# Nanobody substitutions at a helix and strand of a GYD domain-containing protein

The site on this GYD domain-containing protein from Nitrosopumilus sp. poses a mixed chemical problem. A binder must cover hydrophobic side chains on a helix and a neighbouring strand, satisfy the strand's exposed backbone, and accommodate the charged residues around both. All structures and outcomes described here come from computation, and none has been measured.

Target sequence: MVKFIVSIQPTVANGNSMIRDLKAVRNLEKEFKKFNAEAIYFYEFNGNKTFDIVMDIPKGSSMPEIVDPMFKKFKARITFQSVSTMDDLKKEIAKKEKKRESRSS

Starting nanobody: QVQLVESGGGLVQAGGSLRLSCAASGFPFSIEWMAWYRQAPGKEREWVAAINSGSGTTRYADSVKGRFTISRDNAKNTVYLQMNSLKPEDTAVYYCNVIEKLSPNTWEMYWGQGTQVTVSA

In silico complex, binder last:
């Protein structure tokens, strides 16, 4: 699994509709949870409603396979970024240190 | 400014052929994937075909395999969809989709405005 932050930014009109009342927000959360989102953040950027969701995607997935399920639910600008947890980053750095020590010896 | 311009849609009889084009311009970084999606009236938008810019690897939805061919001209950042043996169920608005690689770990997706394909019985 690879962890991603997926940023979903609909048009101004669509974004306003998606958060028009509490029922709309609850329905939206249900849709995000279908992607197994572990965290969901909402903010506004230059007047556009924006949702960042943190989710795991199977290793070796192609980019179309990653974005297709999300687009079926939203007509939005989508940016996605692979990320590491702090635990993953520590493991990665420890491996790099071990390699440098091996080469130096 | 990023632009995706689709063309080649129209009205065709069942069994006929159409060739769609999508010209991509204004992308400051490399395009990694180009794809076609379609949306029939009252239905969800569905993926049709995709091509990787580097490897040329192609992928197709089962419903179009053997009938549709995706290709691209890397020099022009243009993707094509050759649609043969068209059926009335292929009637839809066809959308160009581009995945730009912004950095080694960051991608952005873009959509065209769509082009209408109508297949009469």
């Amino acid at each position: 699994m690879v962890k991603f932050i997926v940023s979903i930014q609909p048009t101004v009109a669509n974004g306003n509709s998606m958060i028009r009342d509490l029922k709309a927000v609850r329905n939206l959360e249900k849709e995000f949870k279908k992607f197994n989102a572990e965290a969901i953040y909402f903010y506004e950027f230059n007047g556009n409603k924006t949702f960042d969701i943190v989710m795991d995607i199977p290793k070796g997935s192609s980019m179309p396979e990653i974005v297709d399920p999300m687009f079926k639910k939203f007509k939005a600008r989508i940016t996605f970024q692979s990320v590491s947890t702090m635990d993953d980053l520590k493991k990665e750095i420890a491996k790099k240190e071990k390699k440098r020590e091996s080469r130096s010896s | 400014q990023v632009q995706l311009v689709e063309s080649g849609g129209g009205l065709v009889q069942a069994g006929g052929s159409l060739r769609l084009s999508c010209a991509a311009s204004g992308f400051p970084f490399s395009i990694e994937w180009m794809a076609w999606y379609r949306q029939a009236p009252g239905k969800e938008r569905e993926w049709v075909a995709a091509i990787n810019s580097g490897s040329g690897t192609t992928r197709y939805a089962d419903s179009v395999k053997g009938r549709f061919t995706i290709s691209r001209d890397n020099a022009k950042n243009t993707v094509y969809l050759q649609m043969n043996s068209l059926k009335p169920e292929d009637t839809a608005v066809y959308y160009c989709n581009v995945i730009e690689k912004l950095s080694p770990n960051t991608w952005e997706m873009y959509w065209g405005q769509g082009t209408q394909v109508t297949v009469s019985a």

Numbering is sequential along each chain and follows no antibody scheme. In the starting design, CDR3 residues Asn105, Trp107 and Met109 form backbone hydrogen bonds with target Ser82, Phe80 and Ile78, respectively. Binder Trp33, Tyr37, Arg45, Ile99 and Trp111 lie along the target from Ser62 to Phe71. Each variant is built on and compared with the baseline, the best design up to that point.

## Variant 1: Arg59Lys and Glu108Ile

With Arg59Lys in CDR2 and Glu108Ile in CDR3, predicted affinity decreases. In the baseline, Arg59 forms a salt bridge with target Glu65, and Glu108 forms another with target Arg77. Lysine keeps the positive charge, whereas isoleucine is neutral and branches near the backbone. The variant cannot be placed reliably on the target, so the cause remains unresolved.

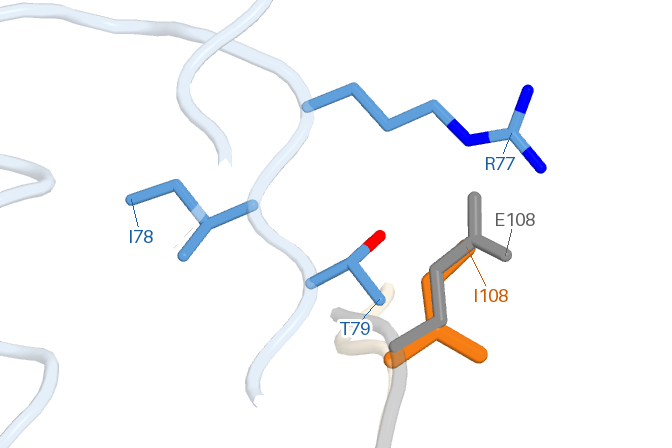
Glu108Ile beside target Arg77, Ile78 and Thr79, with the old side chain in gray, the new one in orange and target residues in blue. Only one of the repeated predictions is pictured each time, with dashes for its possible hydrogen bonds; the description keeps to bonds found in a majority of the models.

## Variant 2: Arg59Leu and Asn105His

The nanobody carrying Arg59Leu and Asn105His is expected to be a weaker binder. Leucine cannot form the salt bridge with target Glu65, and histidine puts a ring where Asn105 bonds to the backbone of target Ser82. No dependable binding geometry emerges to show which change matters.

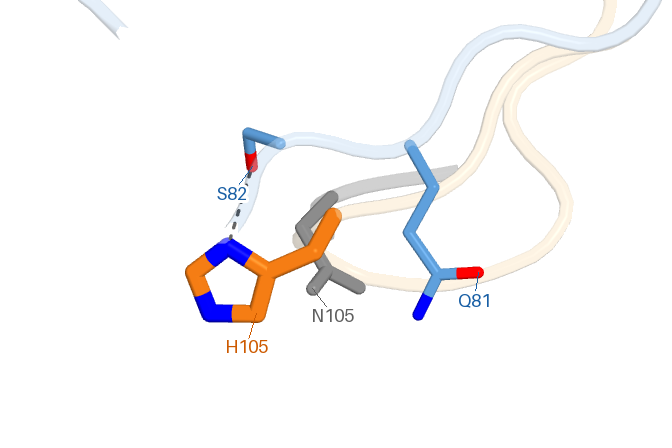
Asn105His next to target Gln81 and Ser82.

## Variant 3: Arg59His and Asn105Ser

Arg59His with Asn105Ser leaves predicted affinity about the same, and the baseline stays. His59 rests against target Ser62 in place of the bridge to Glu65. Ser105 keeps the backbone pairing with target Ser82 and adds hydrogen bonding to Gln81. The framework gains contact with target Pro64, while Trp107 and Met109 lose contact with target Met63 and Phe71, respectively. These gains and losses may cancel.

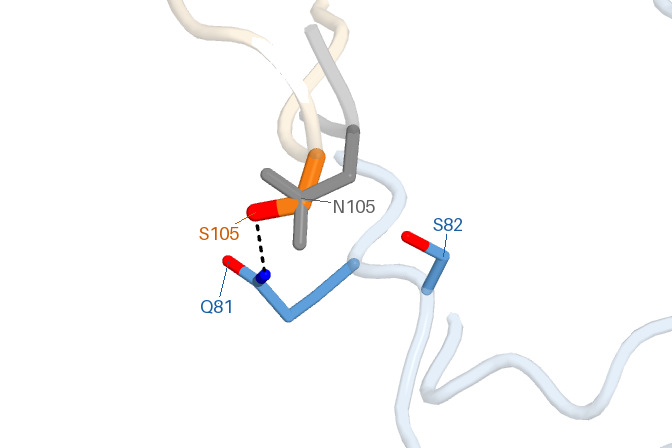
Asn105Ser with target Gln81 and Ser82.

## Variant 4: Asn105Gly and Trp107Phe

Combining Asn105Gly and Trp107Phe makes the nanobody less likely to bind, by the model. Baseline Trp107 lies against target Phe4, Met63 and Phe80. A smaller ring may cover this hydrophobic patch less fully, and glycine may loosen the segment paired with target Ser82. The variant's position is too uncertain to check either idea.

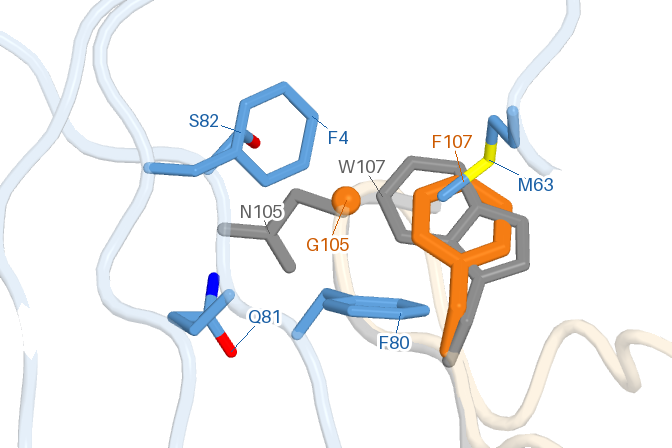
Trp107Phe and Asn105Gly with target Phe4, Met63, Phe80, Gln81 and Ser82.

## Variant 5: Ala50Phe and Asn105Trp

Ala50Phe in CDR2, together with Asn105Trp, lowers predicted affinity. Ala50 only grazes target Pro64, and Asn105 hydrogen-bonds to target Ser82. Both substitutions add aromatic bulk, and the second removes a small polar amide. Without a well-defined complex, the contacts cannot explain the decline.

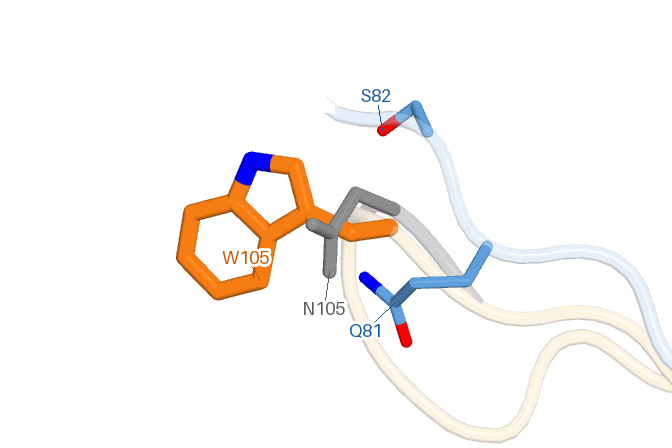
Asn105Trp near target Gln81 and Ser82.

## Variant 6: Ile99Met, Asn105Phe and Glu108Thr

The CDR3 substitutions Ile99Met, Asn105Phe and Glu108Thr are expected to give a weaker binder. They put a more flexible chain against target Met63, remove side-chain hydrogen bonding near target Ser82, and take away the charge paired with target Arg77. Any of these could contribute, and the model settles on no reliable arrangement.

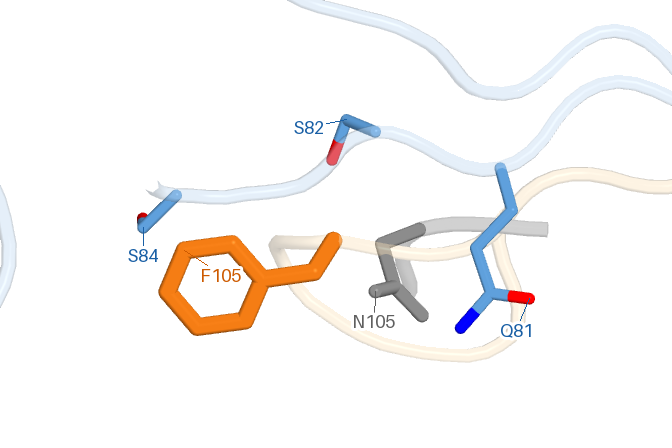
Asn105Phe alongside target Gln81, Ser82 and Ser84.

## Variant 7: Trp33Gln and Met109Tyr

When Trp33Gln in CDR1 accompanies Met109Tyr, predicted affinity falls. Trp33 covers target Ser62, Met63 and Pro64, while Met109 sits among target Val67, Phe71 and Ile78. Glutamine offers less nonpolar surface, and a rigid tyrosine may fit poorly between helix and strand. Both explanations are tentative because the new contacts are undefined.

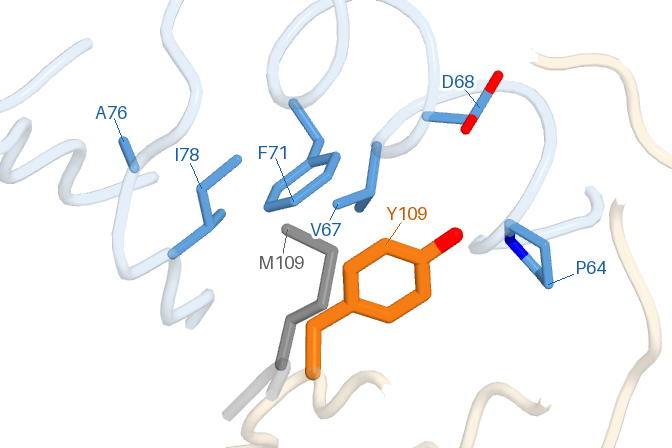
Met109Tyr among target residues including Val67, Phe71 and Ile78.

## Variant 8: Ala50Tyr and Met109Leu

With Ala50Tyr and Met109Leu, predicted affinity increases greatly, and this variant becomes the baseline. Tyr50 lies against target Pro64, which alanine scarcely reaches. Leu109 preserves methionine's contacts with target Val67, Phe71 and Ile78, including the backbone bond, and also reaches Phe80.

In the framework, Tyr37 gains a hydrogen bond to target Asp68 and contact with Phe71, and Glu44 forms a salt bridge with target Lys73. Aromatic rings pair well with proline, and leucine is compact and hydrophobic, so a closer fit along the helix is plausible. Neither substitution can be credited alone.

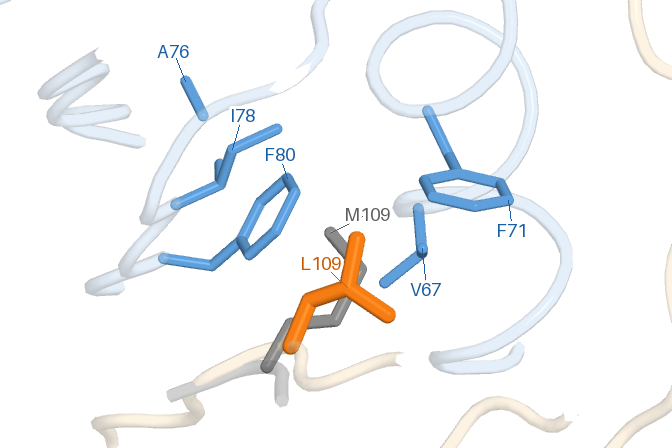
Met109Leu with target Val67, Phe71, Ala76, Ile78 and Phe80.

## Variant 9: Tyr50Ala and Trp107Phe

Tyr50Ala and Trp107Phe make binding far less likely, by the model. The first withdraws the ring from target Pro64, and the second shrinks the ring facing target Phe4, Met63 and Phe80. Reduced hydrophobic burial is a reasonable inference, although no trustworthy complex is available to confirm it.

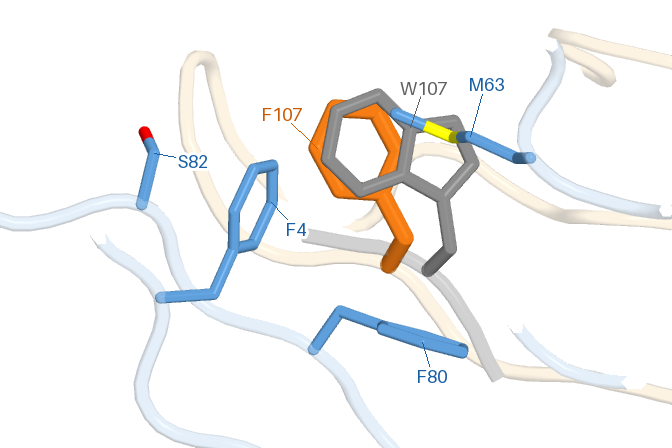
Trp107Phe facing target Phe4, Met63, Phe80 and Ser82.

## Variant 10: Trp33Phe, Asn105His and Leu109Tyr

The combination of Trp33Phe, Asn105His and Leu109Tyr is expected to bind much more weakly. In the baseline, these positions meet target Pro64, Ser82 and the hydrophobic cluster around Val67, respectively. The variant has no clear placement. Tyrosine at 109 again accompanies a decline, consistent with crowding, but Trp33 also changes on both occasions.

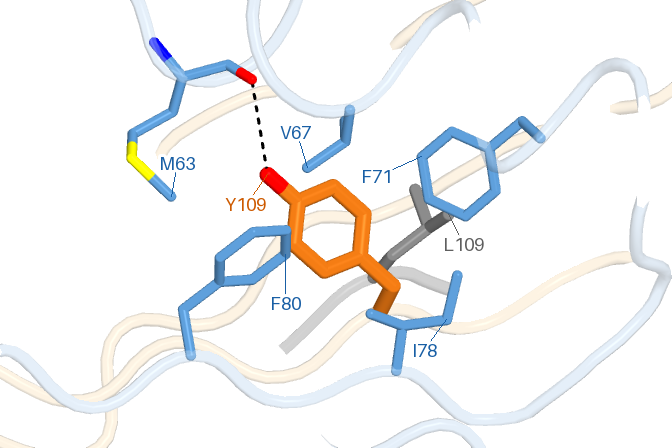
Leu109Tyr amid target Met63, Val67, Phe71, Ile78 and Phe80.

## Variant 11: Asn105Arg and Thr106Arg

The nanobody carrying Asn105Arg and Thr106Arg is expected to be a stronger binder, and both substitutions enter the baseline. Arg105 keeps the backbone pairing with target Ser82, lies against that residue, and adds hydrogen bonds to target Gln81 and Ser84. Thr106 only skims the strand, whereas Arg106 hydrogen-bonds to target Thr79 and Gln81. Binder Glu108 also gains contact with Thr79. Long polar side chains appear to suit this polar stretch, though their separate contributions are unknown.

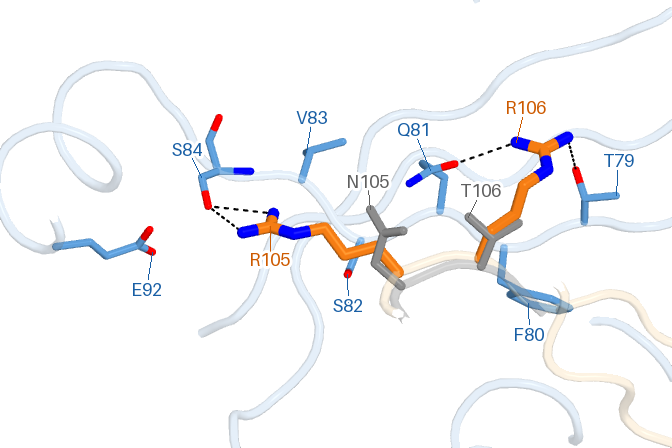
Asn105Arg and Thr106Arg along target Thr79 to Ser84, with Glu92 also drawn.

## Variant 12: Tyr50Asn and Ile99Ala

Tyr50Asn with Ile99Ala sharply decreases predicted affinity. Asn50 still meets target Pro64, but Ala99 keeps none of isoleucine's contacts with target Met63, Pro64 and Val67. Binder Tyr37 loses its hold on target Asp68 and Phe71, and Arg45 loses a hydrogen bond to the Phe71 backbone. Although Trp33 gains contact with target Met63, the smaller side chains probably leave the helix less well supported.

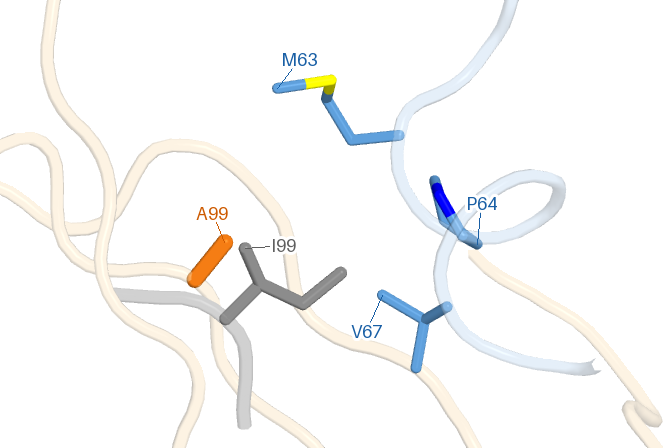
Ile99Ala opposite target Met63, Pro64 and Val67.

## Variant 13: Arg105Trp and Arg106Phe

After Arg105Trp and Arg106Phe, the model rates binding as much less likely. The baseline arginines hydrogen-bond along target Thr79, Gln81, Ser82 and Ser84. Bulky rings have less capacity for such bonds and may suit this surface poorly, but their actual contacts cannot be established.

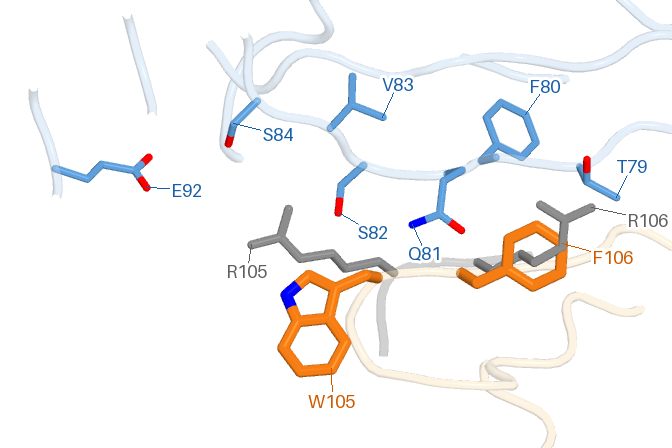
Arg105Trp and Arg106Phe with target Thr79 to Ser84 and Glu92.

## Variant 14: Trp107Val and Leu109Trp

Trp107Val and Leu109Trp yield a much weaker predicted binder. Valine is probably too short to span target Phe4, Met63 and Phe80, while tryptophan may be too large for leucine's place beside target Val67 and Phe71. The complex is poorly defined, but moving the large ring along CDR3 evidently does not preserve the modelled fit.

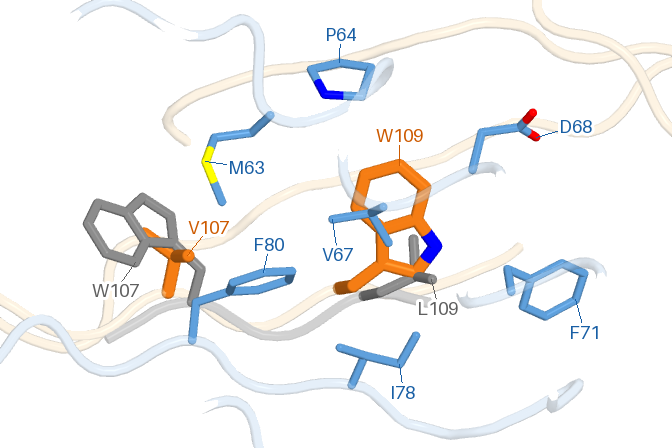
Leu109Trp and Trp107Val with target residues including Met63, Val67, Phe71 and Phe80.

## Variant 15: Glu32Val and Tyr50Phe

With Glu32Val in CDR1 and Tyr50Phe, predicted affinity drops steeply. Glu32 only brushes target Met63, and Val32 makes no lasting contact. Phe50 still rests on target Pro64. Elsewhere, Arg45 loses its hydrogen bond to the backbone of target Phe71, and Ile99 loses contact with Pro64. These modest changes do not explain so large a decline, which could involve the missing hydroxyl, the missing charge or both.

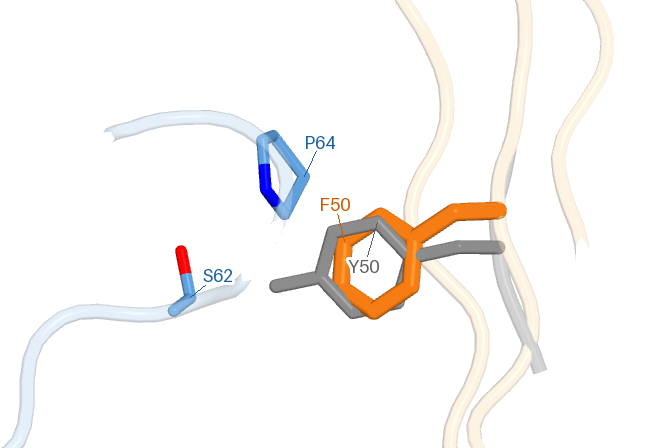
Tyr50Phe beside target Ser62 and Pro64.

## Variant 16: Arg105His and Glu108Leu

Pairing Arg105His with Glu108Leu is expected to weaken binding greatly. His105 retains hydrogen bonds with target Gln81 and Ser82 but does not reach Ser84. Leu108 stays against target Arg77 without the salt bridge, and Arg106 loses its hydrogen bond to target Thr79. The thinner polar network may be responsible, though this variant does not separate the two substitutions.

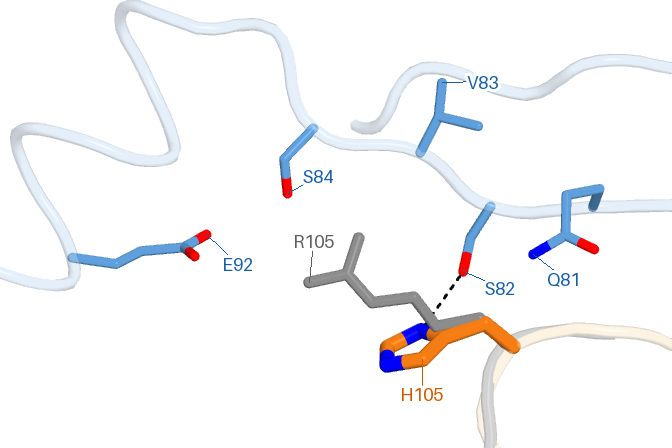
Arg105His near target Gln81 to Ser84 and Glu92.

## Variant 17: Asn97Thr and Arg105Pro

Asn97Thr and Arg105Pro, both in CDR3, leave the nanobody far less likely to bind, by the model. Thr97 preserves contact with target Phe71. Pro105 makes only glancing contact with target Gln81, and Arg106 loses its hydrogen bonds to target Thr79 and Gln81. Proline lacks a backbone NH and restricts the chain, so disrupted pairing with target Ser82 is the likelier cause.

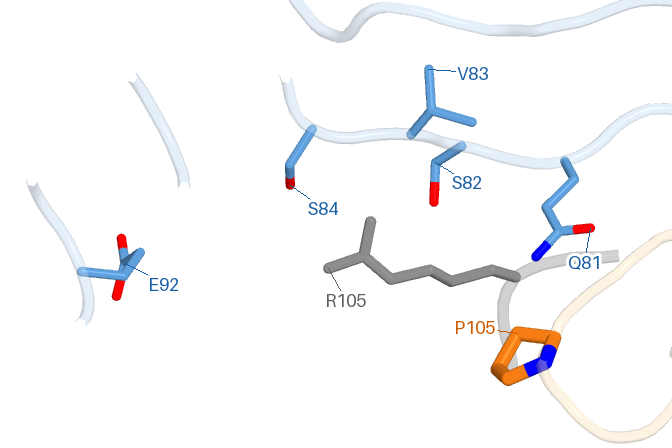
Arg105Pro with target Gln81 to Ser84 and Glu92.

## Variant 18: Arg59Met, Asn97Asp and Glu108Leu

With Arg59Met, Asn97Asp and Glu108Leu, predicted affinity increases, and all three join the baseline. Met59 exchanges the salt bridge with target Glu65 for contact with Pro64. Asp97 remains against target Phe71, and Leu108 lies along target Arg77 and Thr79 without a charge pair. Binder Trp47 gains contact with target Asp68, while Arg106 loses its hydrogen bond to Thr79.

Nonpolar contact may compensate for the lost salt bridges, but no single substitution is isolated. Since Leu108 is tolerated here, Arg105His becomes the more probable source of the decline in variant 16.

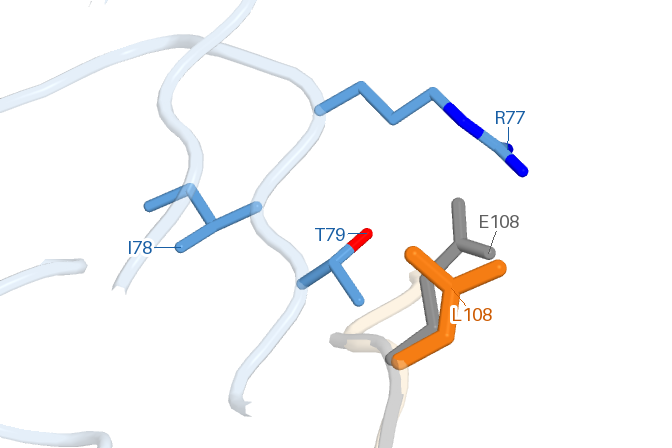
Glu108Leu alongside target Arg77, Ile78 and Thr79.

## Variant 19: Arg106Pro and Leu109Ile

The variant with Arg106Pro and Leu109Ile is expected to be a much weaker binder. Baseline Arg106 lies along target Thr79 and Gln81, and Leu109 meets target Val67 and Phe71 while pairing with the backbone of Ile78. Proline may distort the paired segment, and isoleucine's branching may alter the fit. An uncertain binding geometry leaves both possibilities open.

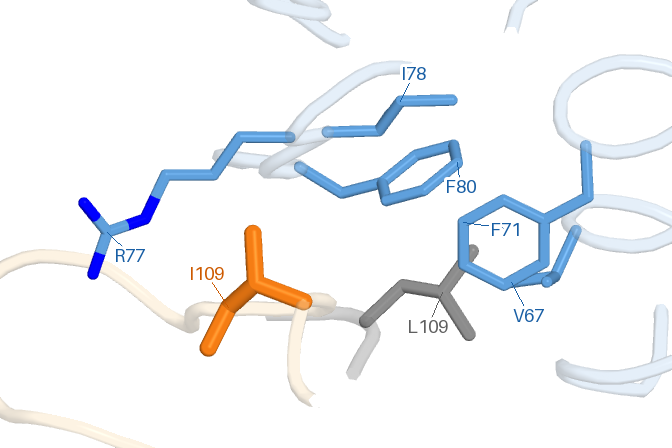
Leu109Ile among target Val67, Phe71, Arg77, Ile78 and Phe80.

## The resulting design

Variant 18 is the best design overall, with a confidently modelled interface and far higher predicted affinity than the start. It carries Ala50Tyr, Arg59Met, Asn97Asp, Asn105Arg, Thr106Arg, Glu108Leu and Met109Leu.

Final sequence: QVQLVESGGGLVQAGGSLRLSCAASGFPFSIEWMAWYRQAPGKEREWVAYINSGSGTTMYADSVKGRFTISRDNAKNTVYLQMNSLKPEDTAVYYCDVIEKLSPRRWLLYWGQGTQVTVSA

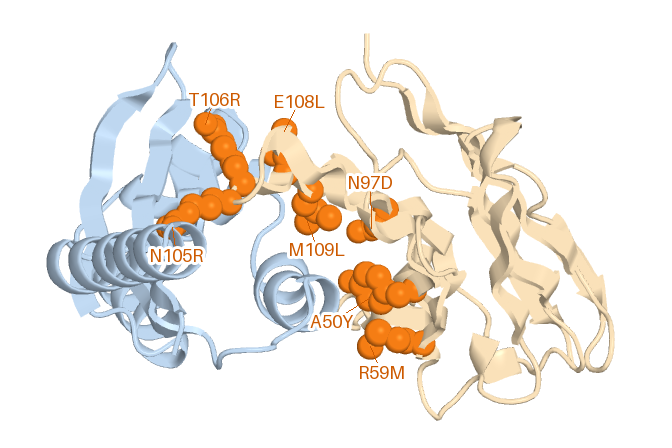
The whole final complex, with the target in pale blue, the binder in pale orange and side chains that differ from the start as orange spheres.

## What the target wants from a binder

The predictions favor a CDR3 that pairs with the target strand through the backbone at binder positions 105, 107 and 109. On the hydrophobic side, they favor a large aromatic Trp107 against target Phe4, Met63 and Phe80, and a medium aliphatic Leu109 against target Val67 and Phe71. Positions 105 and 106 suit long polar chains. In the final model, Arg105 reaches target Ser84 and forms a salt bridge with Glu92, while Arg106 lies along target Thr79 and Gln81.

Along the helix, the predictions favor broad, largely nonpolar coverage. Binder Trp33, Tyr50 and Met59 surround target Pro64, and Ile99 meets target Met63 and Val67. Binder Tyr37, Arg45, Asp97 and Trp111 gather around target Phe71. Polar support comes from Tyr37 with target Asp68 and from Glu44 with target Lys73. The starting salt bridges at binder positions 59 and 108 appear dispensable in the final combination.

The predictions disfavor variants with proline in the paired segment, aromatic rings at 109, tryptophan or phenylalanine in place of the polar residues at 105 and 106, smaller side chains at 33 or 107, alanine at 99, or replacement of Tyr50. Because every variant changes several residues, these preferences are inferences from combinations and may not hold for each substitution alone.